Q: The target is a helix-turn-helix transcriptional regulator from Corynebacterium, possibly a single domain of it.

Target sequence: MNTLYSPGAIPVFELRHRVRLAREHASLSQGELAEASGLSRPGIAKIEQGSTKPRRTTLLLIALATGVDSYWLETGESPKTNAFRAPHPPDEHTS

Starting minibinder: DEEFERVVAMALEILEAMAEEEEEEEEEEEYANLRGYSTGGSPSYRVRTFTTRSPSGREYILPIAYRRGGRRRAEVDIYRLQ

Modelled complex:
Amino acid sequence: MNTLYSPGAIPVFELRHRVRLAREHASLSQGELAEASGLSRPGIAKIEQGSTKPRRTTLLLIALATGVDSYWLETGESPKTNAFRAPHPPDEHTS
Amino acid sequence: DEEFERVVAMALEILEAMAEEEEEEEEEEEYANLRGYSTGGSPSYRVRTFTTRSPSGREYILPIAYRRGGRRRAEVDIYRLQ
Repeated sequence: MNTLYSPGAIPVFELRHRVRLAREHASLSQGELAEASGLSRPGIAKIEQGSTKPRRTTLLLIALATGVDSYWLETGESPKTNAFRAPHPPDEHTS
Repeated sequence: DEEFERVVAMALEILEAMAEEEEEEEEEEEYANLRGYSTGGSPSYRVRTFTTRSPSGREYILPIAYRRGGRRRAEVDIYRLQ
């Protein structure tokens, strides 16, 4: 079965991409994020470049500082799925 | 307040992660980890203070204390800035 419908590649977001997105979502410079999270500015830059794998503490501090969901930041998964608990309720979330 | 509860839960996770990371790295980084210094006026504790901003724009100060070289988790006190 070869129904060819080839719209092009869809790249996968890596952790470094999610960290950058979180910072930009909060409208913070790397220096501002460093101050808010207690991390160094060069450390944040390395994380966003993929040169350094951040520790879990680092990711939690970034999530707190930027206001993004820490589960999403760590995993790339949507927190609204509640994948570890009860069935997904039929309510709506726009966040 | 659901937002405050979330911040408290994340602060506890940060404390736990810090304790785990401290144990894993103490044997070779005790003196080299000067930047992660504690405000250790108390000889038995390290305190690291974090400020975060919630989606509502509220800021929280998280003075997370844990025993320096300790084998037990420290306490977490959460203060909300308005």

A: Every structure and outcome here comes from computational prediction, and none from an assay.

Q: In the first round, is predicted binding increased, decreased or unchanged by the binder replacement Glu23Ala?

A: Unchanged. This removes a negative charge from the binder's first helix, but the model cannot place either version on the target with confidence. The starting design remains the baseline.

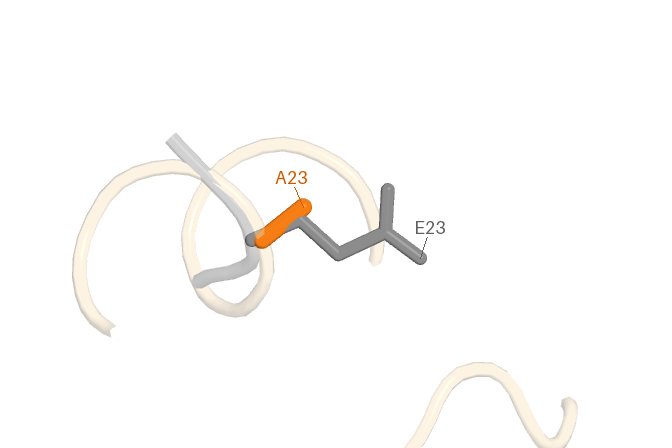
Glu23Ala, with the old binder overlaid on the new pose and no target residue nearby; close-ups show old side chains in gray, new ones in orange and target residues in blue. Here and below, any dashes link polar atoms that lie close in one sampled model; the text counts only contacts that most of the models share.

Q: Do Arg6Lys and Phe50Tyr together damage predicted binding?

A: They do; it suffers. The first keeps a positive charge in the first helix, and the second adds a hydroxyl to a ring in the first strand. Without a reliable pose, contacts cannot explain the decline.

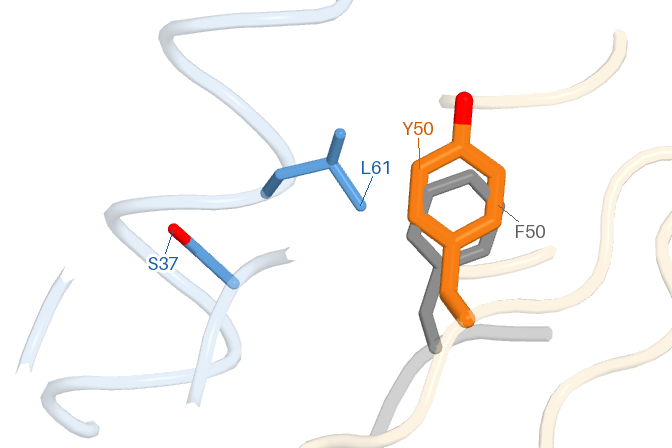
Phe50Tyr, shown with the target's Ser37 and Leu61.

Q: Are Met18Arg and Leu62Asn expected to weaken binding?

A: Yes, they are. Hydrophobic side chains in the first helix and second strand become charged and polar, respectively. The binder's placement stays uncertain, and the pair is dropped.

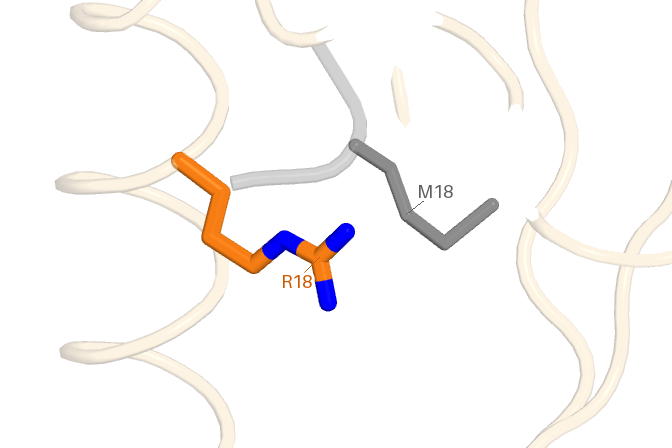
Met18Arg, with the old binder overlaid on the new pose and no target residue in range.

Q: Say the binder carries Arg6Leu and Glu25Gln. Gain, loss or no real change in predicted binding?

A: Loss. Both remove charges from the first helix, and there is still no dependable pose to interpret. The baseline stays.

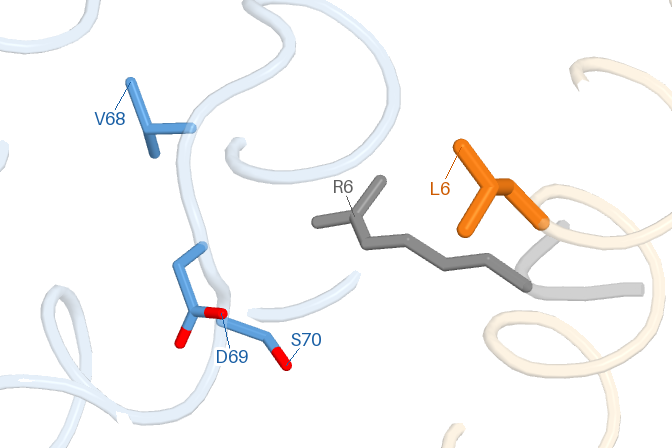
Arg6Leu, shown with the target's Val68, Asp69 and Ser70.

Q: How would you classify the effect of Glu13Met on predicted binding?

A: Increased. A confident pose emerges, with Met13 in the binder's first helix resting against the target's Leu60. A flexible, nonpolar methionine probably suits that leucine better than glutamate, whose charge is costly to bury. This becomes the baseline.

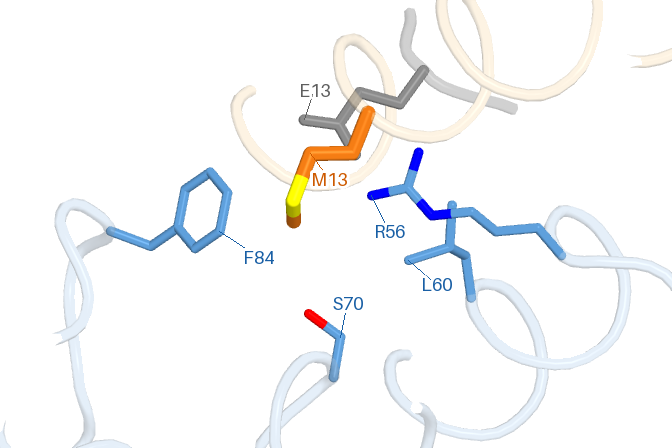
Glu13Met, shown with the target's Arg56, Leu60, Ser70 and Phe84.

Q: Assess whether Ala17His with Arg53Gln damages predicted binding.

A: It does, severely. In the baseline, the binder's helical Ala17 fits against the target's Arg56 and Thr57, while Arg53 in its first strand touches the target's Ala36 and makes a backbone-to-backbone hydrogen bond with it. After the replacements, no trustworthy pose remains. Histidine may be too bulky here, but its effect cannot be separated from that of losing the arginine.

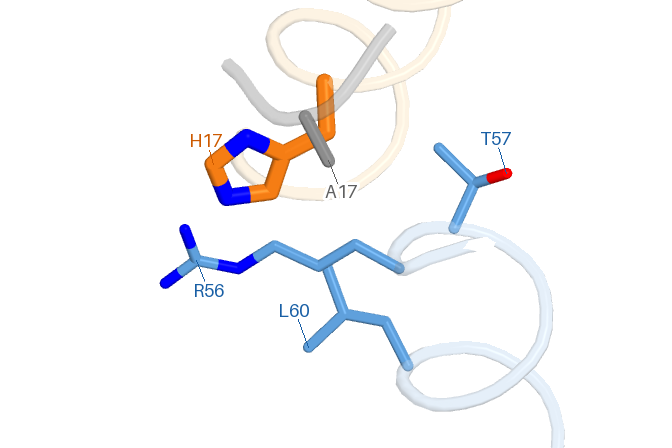
Ala17His, shown with the target's Arg56, Thr57 and Leu60.

Q: Do Ala19Ile and Glu75Arg weaken binding in the model?

A: No, they strengthen it. Neither position, in the first helix and third strand respectively, holds a steady target contact before or after. Elsewhere, the binder's Glu25 gains a salt bridge to the target's Arg55, so the benefit may be indirect. Both replacements join the baseline.

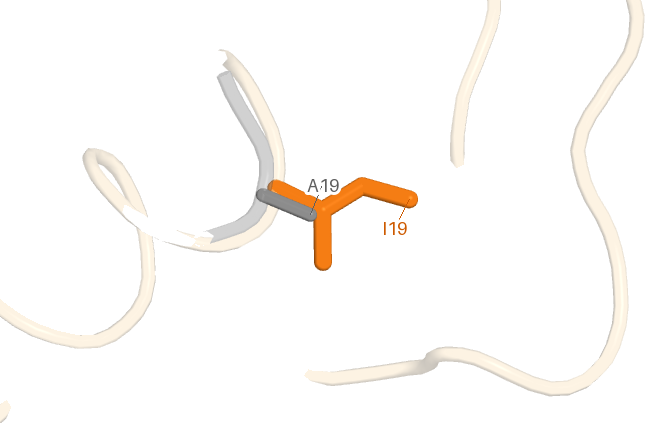
Ala19Ile, with no target residue close enough to draw.

Q: Suppose the next round brings Gly36Ser. Is a gain, a loss or no real change expected?

A: No real change. Serine restricts the backbone more than glycine, but neither engages the target consistently from this binder loop. Glycine stays.

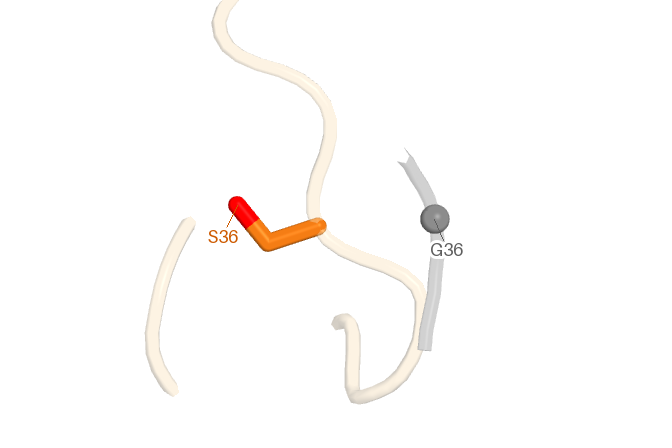
Gly36Ser, with the old binder overlaid on the new pose and no target residue nearby.

Q: Does Glu16Gln leave predicted binding increased, decreased or unchanged?

A: Unchanged. Glu16 in the binder's first helix only grazes the target's Arg56, and neutral glutamine makes no lasting contact. That charge appears to contribute little, and the baseline is kept.

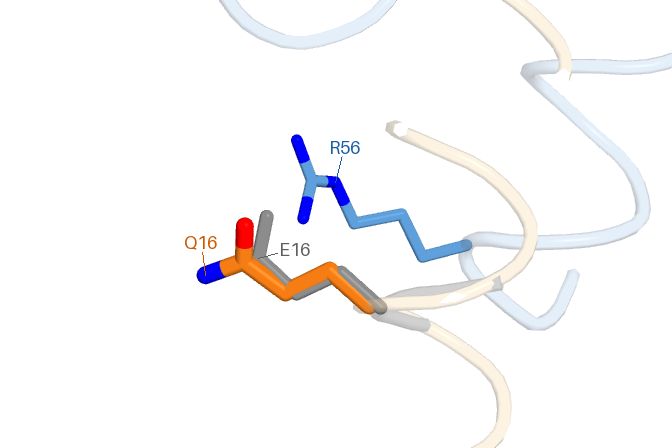
Glu16Gln, shown with the target's Arg56.

Q: Would Ile14Val plus Phe50Asn harm modelled binding?

A: Yes; it suffers greatly. The binder's helical Ile14 lies against the target's Leu60 and Leu61, and Phe50 reaches Leu61 from the first strand. With the smaller valine and polar asparagine, the pose becomes unreliable. Losing hydrophobic cover over those leucines is a likely cause, though each replacement's share is unknown.

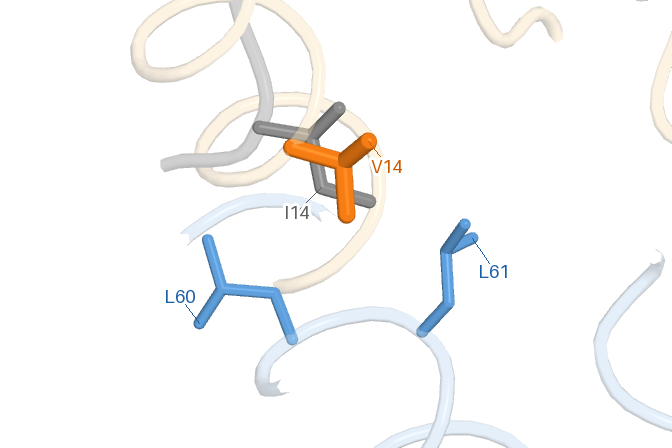
Ile14Val, shown with the target's Leu60 and Leu61.

Q: Is Pro55Ser predicted to weaken binding?

A: Yes, sharply. From a binder loop, Pro55 nestles against the target's Ala65, Thr66 and Gly67, whereas serine keeps no steady contact. The binder's Ala17 also loses touch with the target's Arg56, and a new hydrogen bond from the binder's Thr52 to the backbone of the target's Leu64 does not compensate. Proline's ring probably supplies both a packing surface and loop rigidity, so it stays.

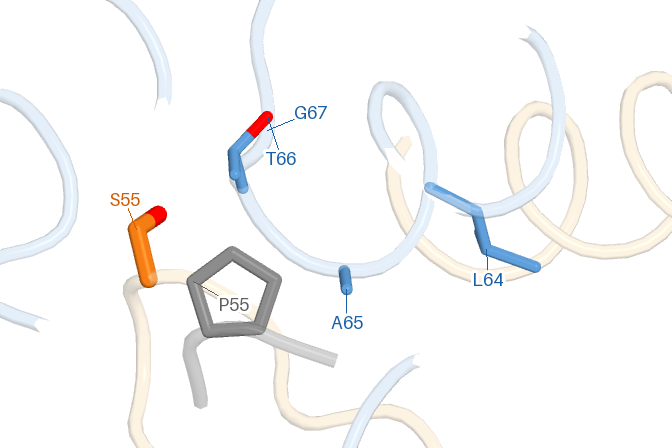
Pro55Ser, shown with the target's Leu64, Ala65, Thr66 and Gly67.

Q: Say we put Met18Thr and Glu25Ala into the binder. Gain, loss or no real change in the prediction?

A: A large gain. Both sit in the first helix. Position 18 only brushes the target's Thr57 before and after, and Ala25 gives up the salt bridge to the target's Arg55. Meanwhile, the binder's Phe50 gains contact with the target's Thr57, and its Arg53 forms a salt bridge with the target's Glu35. The binder may be seating better overall, though neither replacement can be credited alone. Both enter the baseline.

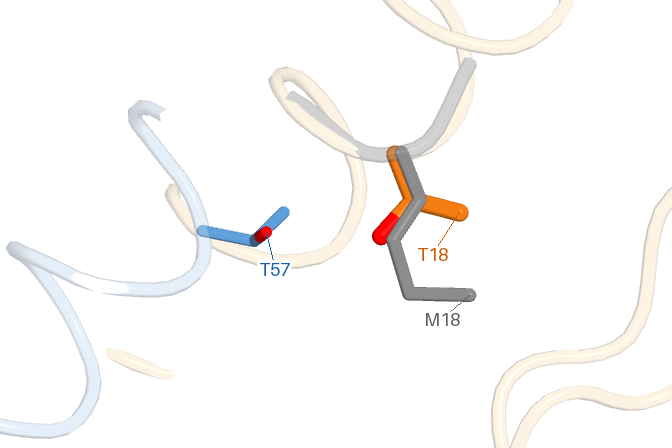
Met18Thr, shown with the target's Thr57.

Q: Classify the predicted effect of Gly41Ala with Ala74Val on binding.

A: Decreased, by a lot. Both positions lie in binder loops, without steady target contact in either form, yet the binder's Phe50 parts from the target's Thr57. The larger side chains might disturb loop shape, but the contacts do not establish a cause.

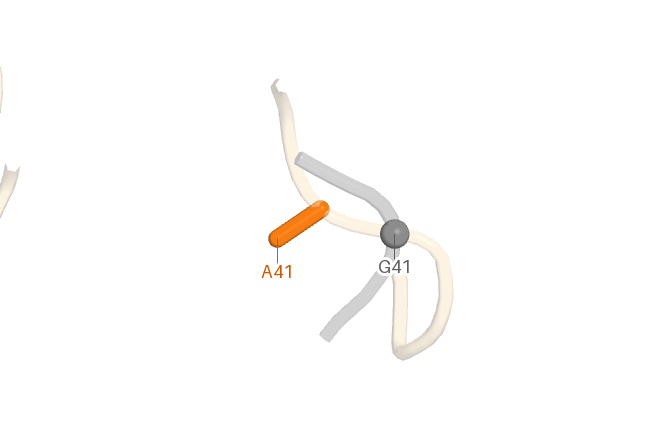
Gly41Ala, with no target residue in range.

Q: Assess whether Val8Met and Ser42Pro damage expected binding.

A: They don't; it is stable. Neither the first-helix position nor the loop position engages the target steadily, before or after. The salt bridge from the binder's Arg53 to the target's Glu35 disappears, suggesting it is not essential. The pair is not kept.

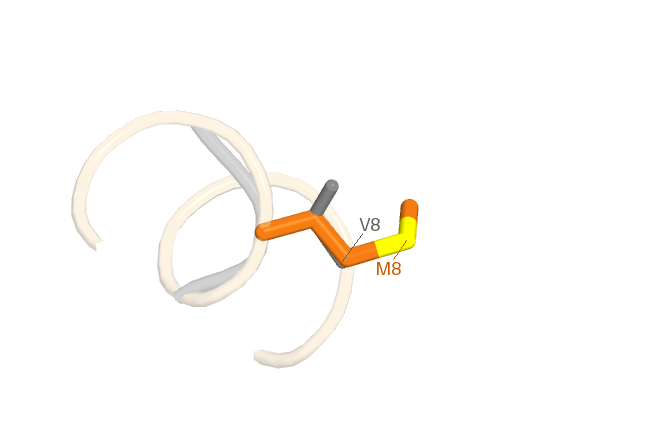
Val8Met, with no target residue close enough to draw.

Q: Do Glu20Ser and Arg53Asn weaken predicted binding?

A: Yes, greatly. In the binder's first helix, Ser20 loses glutamate's faint touch on the target's Arg56. Asn53 keeps the packing and backbone hydrogen bond with the target's Ala36, but, shorter and uncharged, loses both packing and salt bridge with Glu35. The binder's Phe50 and Pro55 also let go of the target's Thr57 and Thr66, respectively, although its Glu21 gains a hydrogen bond to the backbone of the target's Arg56. Since the previous round tolerates losing the salt bridge, this wider loosening may matter more.

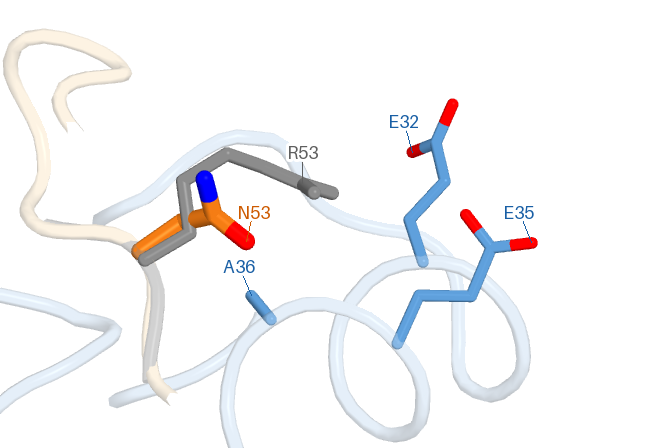
Arg53Asn, shown with the target's Glu32, Glu35 and Ala36.

Q: Imagine Glu29Leu in the binder. Does predicted binding gain, lose or show no real change?

A: No real change. Like Glu13Met, it makes a first-helix glutamate hydrophobic, but here neither side chain finds a steady partner on the target. The baseline holds.

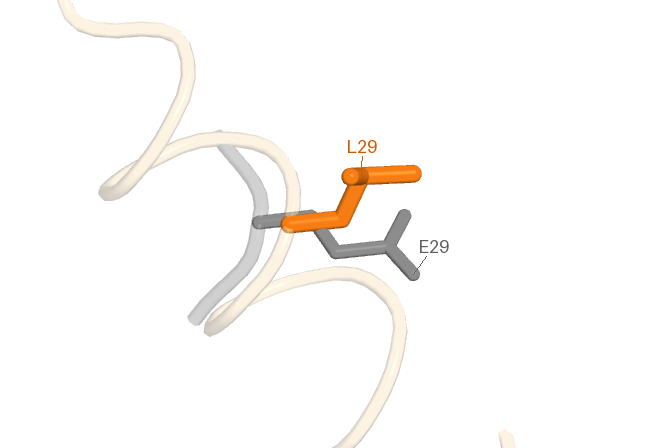
Glu29Leu, with no target residue nearby.

Q: With Pro63Arg and Ala74Val, is modelled binding increased, decreased or unchanged?

A: Unchanged. These second-strand and loop positions have no consistent target contact either way. The binder's Glu21 gains a hydrogen bond to the backbone of the target's Arg56, while its Phe50 leaves the target's Thr57. Val74 is tolerated in this pairing, which hints that Gly41Ala matters in the earlier drop. Neither replacement is adopted.

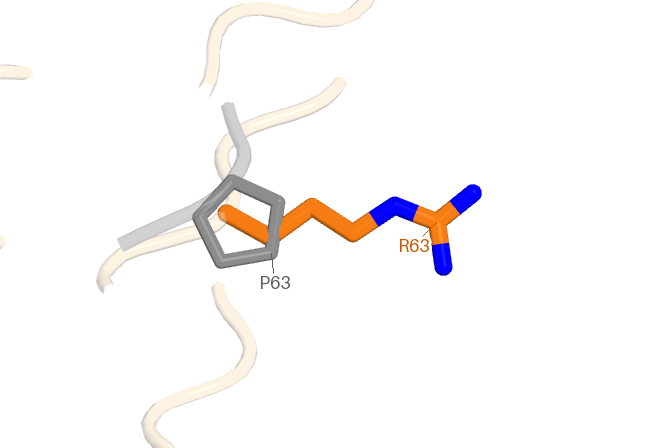
Pro63Arg, with no target residue in range.

Q: Does Ile61Arg with Ala74Val damage predicted binding?

A: It does, badly. Neither position has a steady target contact before or after. The binder's Phe50 again leaves the target's Thr57, but that happens in every round with Val74, including the neutral one. Suspicion therefore falls on Ile61Arg, whose charge might disrupt the binder's own packing around its second strand, though it is never tried alone.

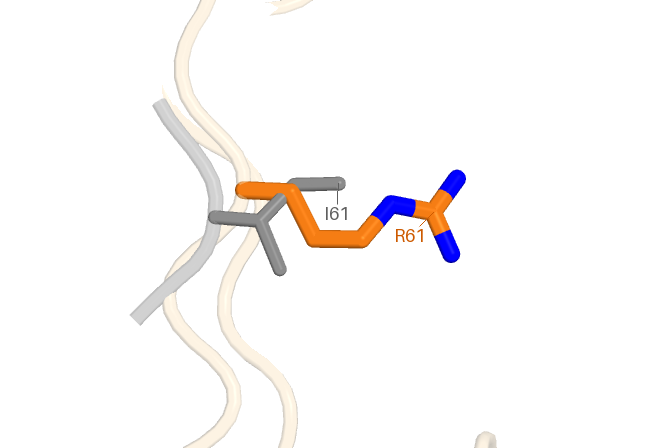
Ile61Arg, with no target residue close enough to draw.

Q: Which design is best overall?

A: The baseline carrying Glu13Met, Met18Thr, Ala19Ile, Glu25Ala and Glu75Arg. It is predicted to bind far better than the start, with a confidently modelled interface.

Final sequence: DEEFERVVAMALMILEATIEEEEEAEEEEEYANLRGYSTGGSPSYRVRTFTTRSPSGREYILPIAYRRGGRRRARVDIYRLQ

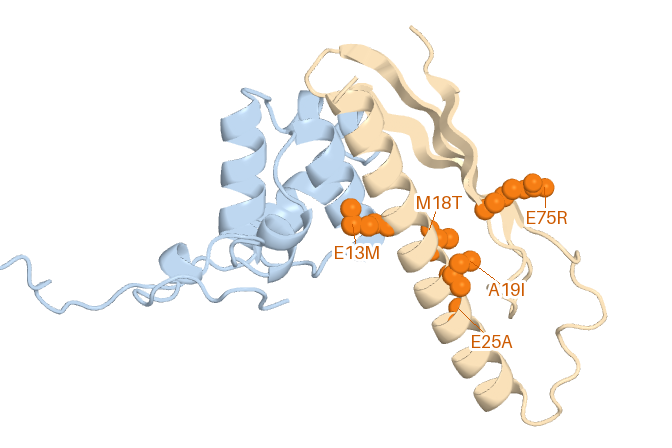
The whole final complex, with the target in pale blue, the binder in pale orange and side chains that differ from the start as orange spheres.

Q: What does this target want from a binder?

A: The predictions favor nonpolar cover for the target's helical Leu60, Leu61 and Leu64. The binder's Met10, Met13 and Ile14 gather on Leu60, with Met10 also reaching Ala63, Leu64 and Ser70, while its aromatic Phe50 covers Thr57 and Leu61. Beside these, the binder's small Ala17 fits against the target's Arg56 and Thr57.

Around that core, they favor an acidic Glu21 on the binder, forming a salt bridge with the target's Arg55 and hydrogen bonds with Thr57. The binder's Thr52 touches the target's Leu64 and hydrogen-bonds to the Ala36 backbone. Its long, basic Arg53 joins that backbone and pairs with the target's Glu35, and its rigid Pro55 rests on the target's Ala65 and Thr66. The binder's Arg48 sits near the target's like-charged Arg55, a possible liability that no round tests.

The predictions argue against glutamate at binder position 13 and serine at 55. With less certainty, since these replacements come in pairs, they also disfavor bulk at 17, smaller or polar side chains at 14 and 50, shortening Arg53, and replacing Gly41 or Ile61, even though those last two make no steady contact with the target.